Nanobody design against a grapevine DUF4219 domain-containing protein

The target was a DUF4219 domain-containing protein from Vitis vinifera.

Target sequence: MEPHQEGASIGRPPFLTGKNYSHWKVRMQYFLKMQSEKVWNAVEFGWSPPKVLDREGRPTHVIKPKLEWDRGDNEASENNARAMYSIFNAISTDEFRRIATCTSAKEAWDIL

Starting nanobody, numbered sequentially rather than by an antibody scheme: EVQLVESGGGLVQAGGSLRLSCVASGIISSIDFMAWYRQPPGNERDWVATIFNKKIVTADSVKGRFTVSRDNAKNTLYLQMNSLEPEDTATYYCWDTLNMIWGQGTLVTVSS

Computed backbone of the complex, before any changes:
């Protein structure tokens, strides 16, 4: 067990030590909410890239080109990215292997 | 406008080595959270490796043969591929996890 320097730096997420995932998740939830409720919402409700819509307004499986993203698309993506960065900074390399291919903070959260 | 540019692909004999580069530019201001994927002809894109800050993980199929590194001053991610096998033949893509941007790919062909 390799303790990380928890709470030594202002703004660092709580580090996952050992196997106490549920205690860590409570502390991490608090940390993410302090950034913003929308960052936490990316974890709780998930995020996926916006899709191109067909003529009837139904999403296709084609991801909208990034240059066409509106402010809401960009904000949601940024909130997911902040949640992802916080989670990935808070874990060991062994845990990192388990979530290394995730693109959604919710996906990573649910695996841990 | 191309944000990730892979290079270094080519034809190599089995047992040989290649070094791929991925140069990030534009809206990609850092390469903290990057990955390599590959797409064999006629198949789906497969994960190869991910780097997040100082944490690096690689797929079991390439462990010990492929090494990821980066040069932050050049904003460049590298994939050193040794002991290449015909099964490594694929188009190799770099991926920016936080911005969700793919490169255009570089083709690697390994002849027996």
């Amino acid at each position: 067990m390799e303790p990380h320097q928890e709470g030594a730096s202002i703004g660092r997420p709580p580090f996952l030590t050992g196997k106490n995932y549920s205690h860590w998740k409570v502390r991490m939830q608090y940390f993410l909410k302090m950034q913003s409720e929308k960052v936490w919402n990316a974890v709780e409700f998930g995020w996926s890239p916006p899709k191109v819509l067909d003529r009837e307004g139904r999403p296709t499986h084609v991801i909208k080109p990034k240059l066409e993203w509106d402010r809401g698309d960009n904000e949601a993506s940024e909130n997911n990215a902040r949640a992802m960065y916080s989670i990935f900074n808070a874990i060991s390399t062994d845990e990192f292997r388990r979530i290394a291919t995730c693109t959604s903070a919710k996906e990573a959260w649910d695996i841990l | 406008e191309v944000q990730l540019v892979e290079s270094g692909g080519g034809l190599v004999q089995a047992g040989g080595s290649l070094r791929l580069s991925c140069v990030a530019s534009g809206i990609i201001s850092s390469i903290d959270f990057m990955a390599w994927y590959r797409q064999p002809p006629g198949n789906e894109r497969d994960w190869v490796a991910t780097i997040f800050n100082k944490k690096i993980v690689t797929a079991d199929s390439v462990k010990g043969r492929f090494t990821v590194s980066r040069d932050n001053a050049k904003n460049t991610l590298y994939l050193q591929m040794n002991s290449l096998e015909p099964e490594d033949t694929a188009t190799y893509y770099c991926w920016d996890t936080l911005n969700m941007i793919w490169g255009q790919g570089t083709l690697v062909t390994v002849s027996s």

All structures and binding outcomes were computed from models of the complex, not measured.

Trial 1 made the binder replacements I27->L, T58->I, T97->K and L98->I. I27 had grazed target K66, the T58 backbone had hydrogen-bonded to target R97, T97 had brushed target M84 and C102, and L98 had rested on target A81 and Y85. Predicted binding was essentially unchanged, so the starting design remained the template, the base for further replacements. I98 kept the leucine's partners, L27 reached target L67, and K97 bonded to the backbone of target C102, perhaps offsetting the contact lost at position 58.

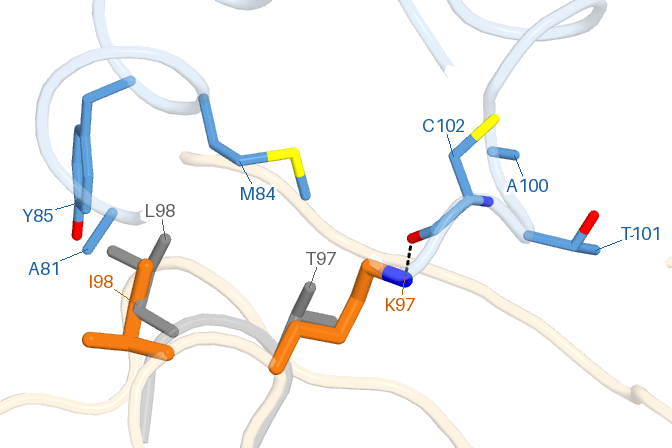
L98->I and T97->K near target A81, Y85 and C102, with old side chains gray, new ones orange and target residues blue. Here and below, any dashes link polar atoms that lie close in one sampled model; some don't hold up in repeat predictions, and the text doesn't count them.

Trial 2 combined D32->T, N53->S, V57->I and N99->T. D32, N53 and the N99 backbone had hydrogen-bonded to target Y85, N89 and K66, respectively, while V57 lay against target F96 and R97. Predicted binding was greatly reduced. T32 and S53 made no lasting contact, T99 only grazed target K66, and I57 kept only target F96. Binder T50 and K55 also lost their bonds to the target backbone, suggesting a general loosening.

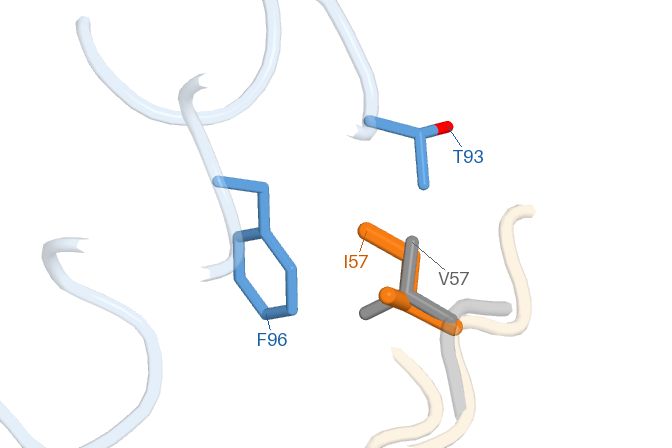
V57->I beside target T93 and F96, with the binders superposed.

Trial 3 paired F52->N with K55->Y in CDR2. F52 had sat among target Y85, F88, N89 and F96, while K55 had bonded to the backbone of target F88 and I91 and touched S92 and F96. The variant was expected to be a much weaker binder. It could not be placed reliably on the target, plausibly because a small amide was a poor substitute for a phenyl ring among aromatic neighbors.

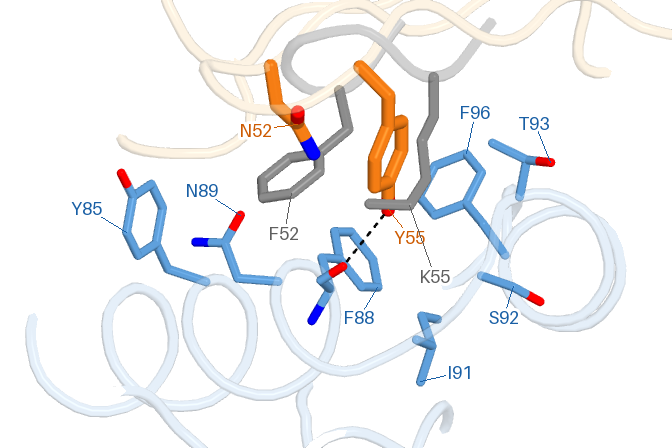
K55->Y and F52->N near target Y85, F88, I91 and F96.

Trial 4 introduced F52->L, K55->R, V57->P and L98->E. The first three original residues had all touched target F96, and L98 had covered target A81 and Y85. Predicted binding fell sharply, and no dependable binding geometry emerged. Losing the ring or straining the backbone with proline could each have contributed.

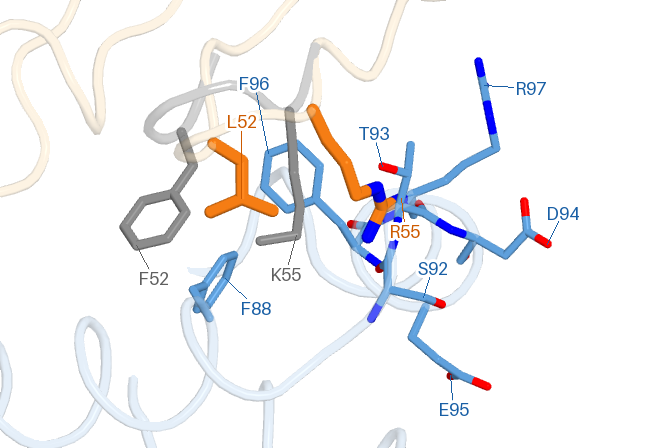
K55->R and F52->L, overlaid on the template's pose, near target F88, S92 and F96.

Trial 5 made T50->W and F52->M. T50 had touched target F96 and A100 and bonded to the latter's backbone, beside the aromatic cluster that held binder F52. A far weaker binder was predicted, with its placement uncertain. Tryptophan may have been too bulky for the threonine's site, and methionine lacked a flat face for the cluster.

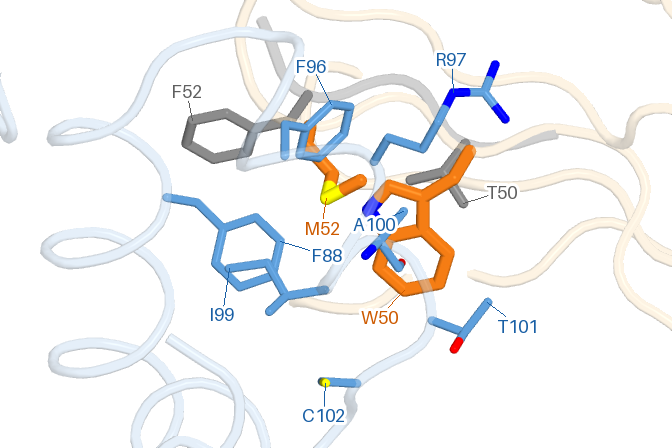
F52->M and T50->W, overlaid on the template's pose, near target F88, F96 and A100.

In trial 6, D32->L and F52->V replaced a hydrogen-bond partner of target Y85 and the ring in the target's aromatic cluster. Predicted binding was much reduced. L32 only skimmed target Y85, while V52 retained target Y85 and F88 but missed N89 and F96. Binder T50 and N53 lost hydrogen bonds, although F33 and M100 gained some packing. Valine was probably too short to span the cluster.

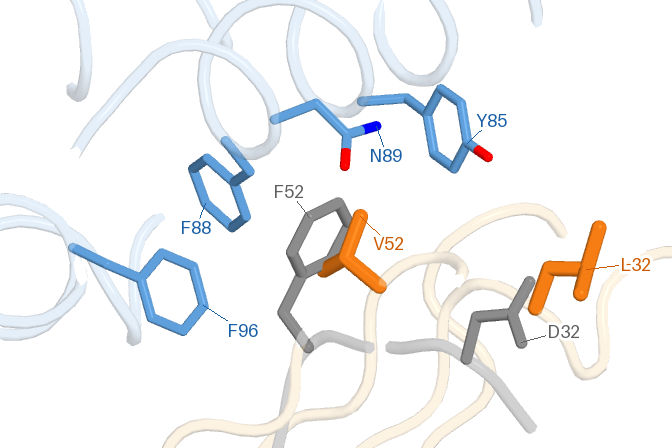
F52->V and D32->L with target Y85, F88, N89 and F96.

Trial 7 tested V57->F and L98->F. The valine had lain on target F96 and R97, and the leucine on target A81 and Y85. This design was expected to bind much more weakly. Its position was unresolved, so crowding of the target helices by either ring was only a possible explanation.

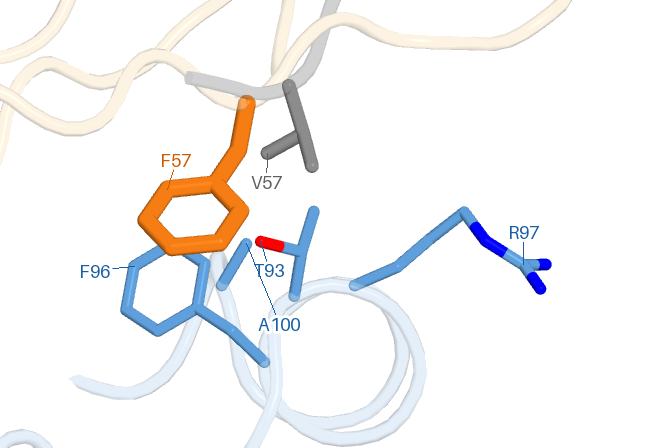
V57->F beside target T93, F96, R97 and A100.

Trial 8 made T50->A and I56->N. T50 had supplied packing and a hydrogen bond at target A100, whereas I56 had only brushed target T93 and F96. Predicted binding dropped steeply, leaving no trustworthy arrangement. Alanine's lack of a hydroxyl may have mattered, or asparagine may have unsettled CDR2.

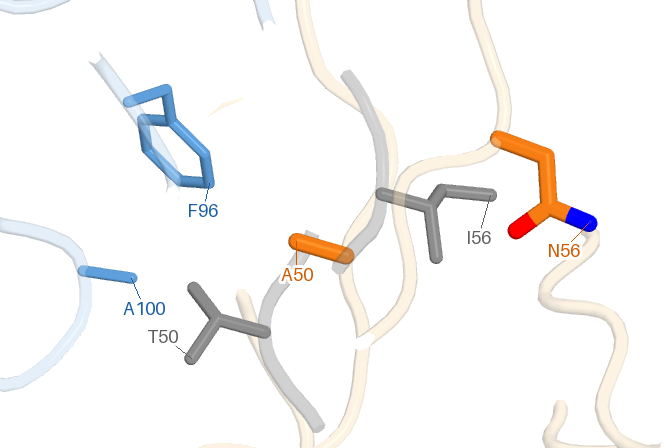
T50->A and I56->N near target F96 and A100.

Trial 9 exchanged side chains through D32->L and L98->D. D32 had hydrogen-bonded to target Y85, and L98 had touched target A81 and Y85. Predicted binding was improved, and this design became the template. D98 now bonded to target Y85, L32 lightly touched it, and N99 gained a hydrogen bond to target K66. However, binder T50 and N53 lost hydrogen bonds and D60 lost its salt bridge to target R97, so the contacts did not fully explain the gain. The presence of L32 here pointed to F52->V as the likelier problem in trial 6.

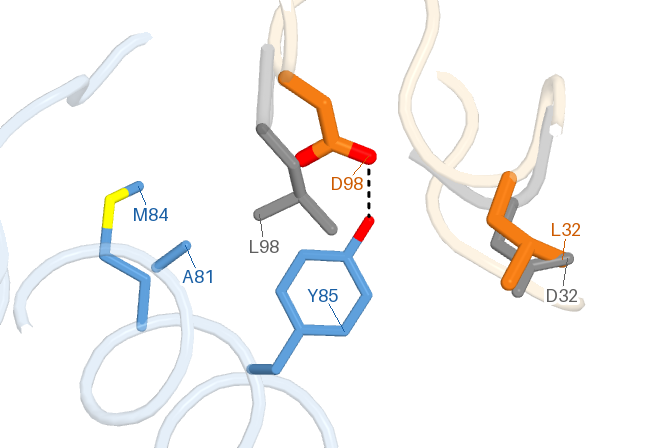
L98->D and D32->L with target A81, M84 and Y85.

Trial 10 applied L32->M, F33->Y, F52->L and I56->L. L32 and I56 had grazed target Y85 and T93, respectively, F33 had lain against target M84 and F88, and F52 had filled the aromatic cluster. Predicted binding was greatly reduced, with no reliable placement. Although all the replacements were conservative, F52->L recurred from trial 4, suggesting that hydrophobicity alone was insufficient there.

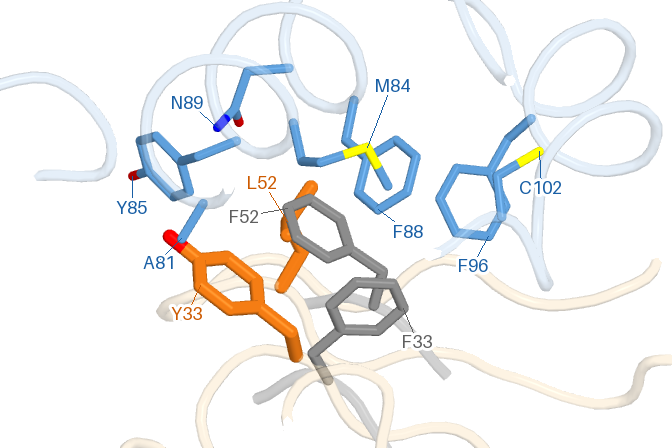
F33->Y and F52->L near target M84, Y85, F88 and F96.

Trial 11 made F33->L and D98->L, removing the ring against target M84 and F88 and the hydrogen bond to target Y85. The variant was expected to bind about as well as the template, which was retained. L33 touched target F88 and F96, L98 touched target A81 and M84, and binder T97 and M100 settled against target T103. Added packing may have balanced the lost bond.

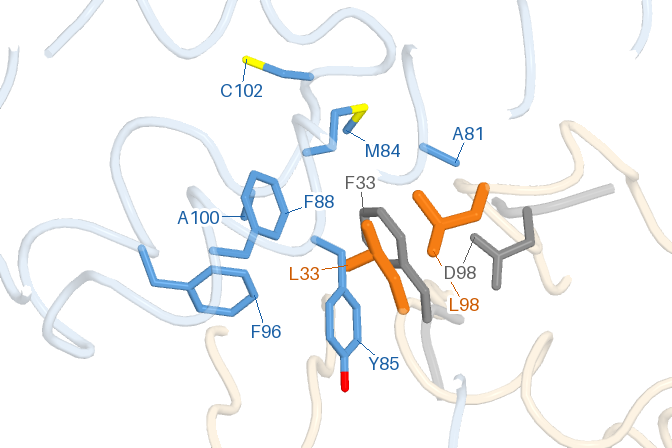
F33->L and D98->L with target A81, M84, F88 and F96.

Trial 12 combined F33->V, T50->F, F52->Y and V57->S. F33 had contacted target M84 and F88, and the other three had surrounded target F96. A much weaker binder was expected, and its orientation was uncertain. Reshaping so much of the core probably spoiled the fit, though no single replacement could be blamed.

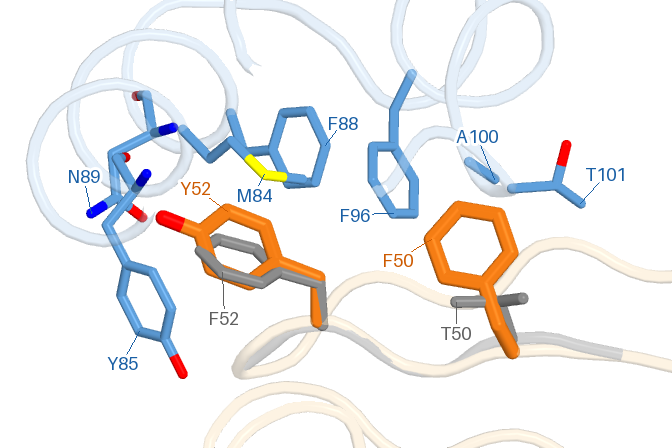
F52->Y and T50->F, overlaid on the template's pose, near target F88, F96 and A100.

Trial 13 paired F33->L with T97->E. F33 had rested on target M84 and F88, while T97 had just reached target T103. Predicted binding was strongly reduced, and the model gave no dependable contacts. Because L33 had been tolerated in trial 11, glutamate was the likelier cause, perhaps through burial of its charge or repulsion from neighboring binder D98.

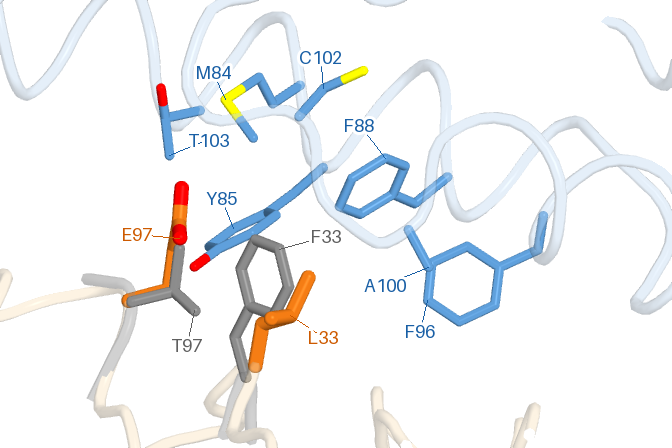
F33->L and T97->E near target M84, F88, C102 and T103.

Trial 14 introduced F52->T and D98->Y. Both old residues had touched target Y85, with F52 also reaching target F88, N89 and F96. The result was expected to be a far weaker binder. No settled geometry was found, consistent with threonine failing to fill the phenylalanine's space, although Y98 may have contributed.

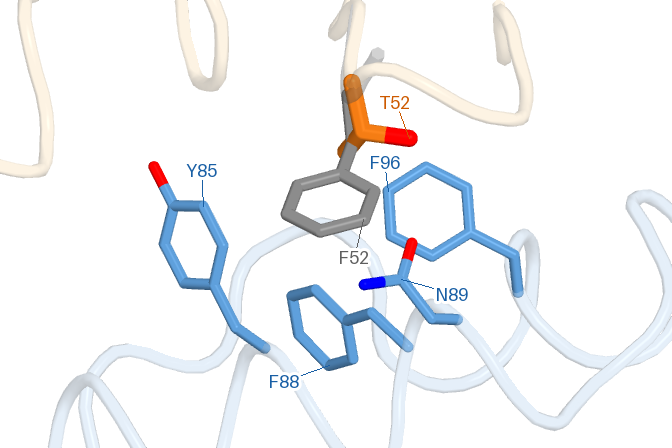
F52->T, overlaid on the template's pose, among target Y85, F88, N89 and F96.

Trial 15 made F33->Y, F52->W, I56->T and D98->K. The phenylalanines had shared target F88, I56 had skimmed target T93, and D98 had bonded to target Y85. Predicted binding declined greatly, and the complex was poorly defined. Aromatic character at position 52 may not have sufficed without a matching shape, but the charge reversal at 98 confounded that reading.

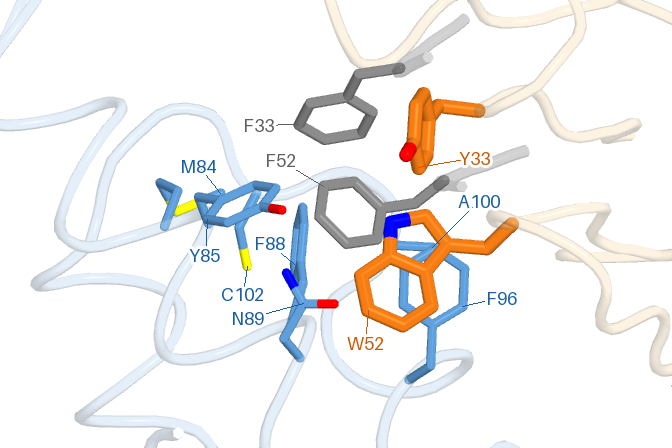
F52->W and F33->Y near target M84, Y85, F88 and F96.

In trial 16, F52->S and N99->F replaced the ring in the aromatic cluster and a hydrogen-bond partner of target K66. Predicted binding was again much reduced. The binder had no reliable position, and small, polar serine presumably left the cluster uncovered.

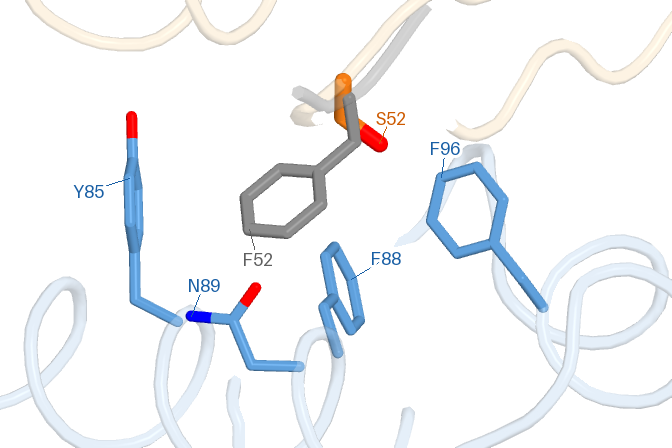
F52->S, overlaid on the template's pose, among target Y85, F88, N89 and F96.

Trial 17 tested V57->A and M100->Y. V57 had touched target F96 and R97, and M100 had lain on target loop residues W47 and P49. The variant was expected to be a stronger binder and became the template. Both positions kept their partners, and Y100 also reached target T103 and hydrogen-bonded to its backbone. Binder T50 regained its bond to target A100, binder W47 packed against that alanine, and the D60 salt bridge to target R97 returned. Tyrosine plausibly offered both a broad ring and a polar anchor, while alanine may have let CDR2 sit closer; their effects were not separated.

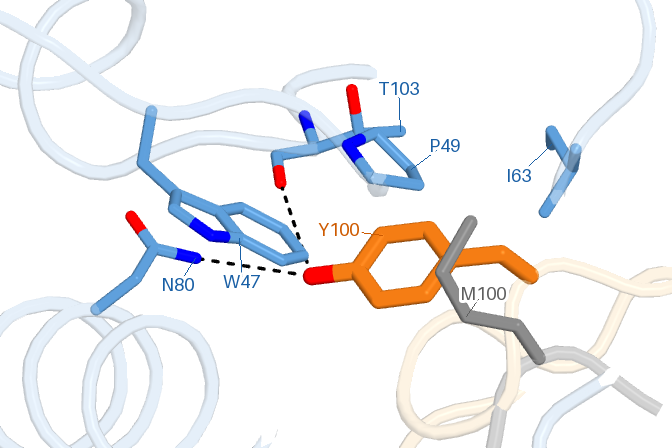
M100->Y beside target W47, P49 and T103.

Trial 18 combined F52->G, A57->Y, N99->E and Y100->E. F52 and A57 had flanked target F96, N99 had bonded to target K66, and Y100 had engaged target W47, P49 and T103. Predicted binding was reduced by a wide margin. The binder shifted to a different pose, with Y57 on target L53 and G57, E100 on target H61, and neither G52 nor E99 in lasting contact. Removing both rings probably cost it the original site.

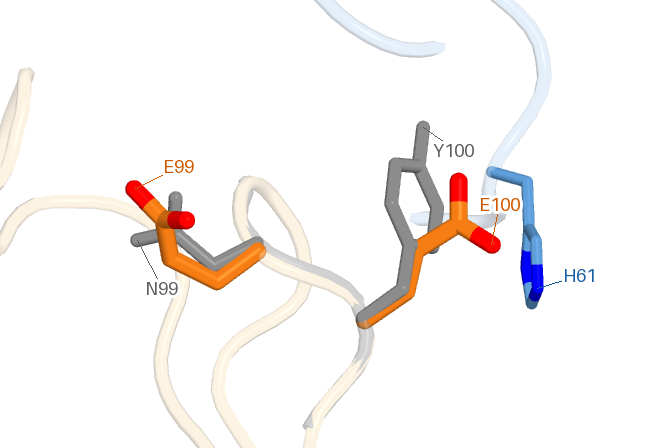
Y100->E and N99->E with target H61, the binders superposed.

Trial 19 made F33->L, K55->M, D98->L and N99->R. F33 had touched target M84, Y85 and F88, and K55 had bonded to the backbone of target F88 and lain on F96. D98 and N99 had hydrogen-bonded to target Y85 and K66, respectively. Predicted binding was improved, and all four replacements were kept. M55 stretched across target I91, S92, T93 and F96, L33 retained target F88, L98 covered target A81 and Y85, and the R99 backbone bonded to target K66. Binder L32 and Y100 gained packing on target Y85 and W69, while the D60 salt bridge disappeared. Broader nonpolar contact may have outweighed the lost polar bonds. Since F33->L with D98->L had been neutral on an earlier template, M55 or R99 was the likelier source of the gain.

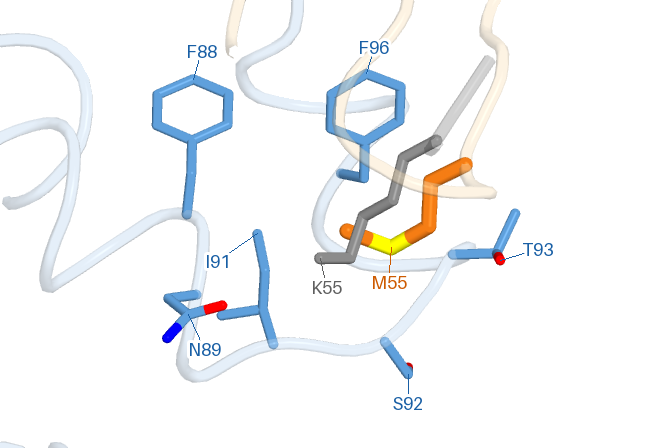
K55->M with target F88, I91, S92, T93 and F96.

The trial 19 design was the best overall, with a confidently modelled interface and far stronger predicted binding than the start. It carried D32->L, F33->L, K55->M, V57->A, N99->R and M100->Y.

Final sequence: EVQLVESGGGLVQAGGSLRLSCVASGIISSILLMAWYRQPPGNERDWVATIFNKMIATADSVKGRFTVSRDNAKNTLYLQMNSLEPEDTATYYCWDTLRYIWGQGTLVTVSS

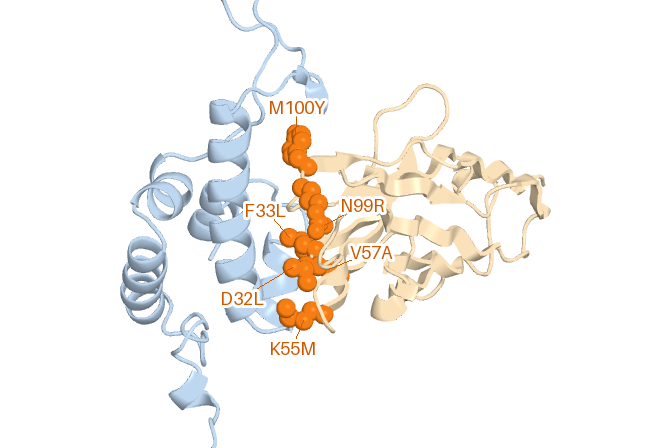
The final complex, with the target pale blue, the binder pale orange and side chains that differ from the start as orange spheres.

Above all, the predictions favored phenylalanine at binder position 52, against target Y85, F88, N89 and F96. Every design that replaced it fared far worse, even with tyrosine or tryptophan, although each also carried other replacements. Around it, they favored threonine at 50 to bond to the backbone of target A100, methionine at 55 along target I91 to F96, and a small nonpolar residue at 57. Leucines at binder 32, 33 and 98 suited the target helix bearing A81, Y85 and F88, though aspartate also served at 98. In CDR3, the favored design placed tyrosine at 100 against target W47, P49 and W69 and kept a hydrogen bond from position 99 to target K66.

The predictions argued against losing F52 and, less certainly, against large rings at binder 50 or 57 and glutamate at 97 to 100. The D60 salt bridge and the side-chain bond to target Y85 appeared dispensable when the hydrophobic core stayed closely fitted.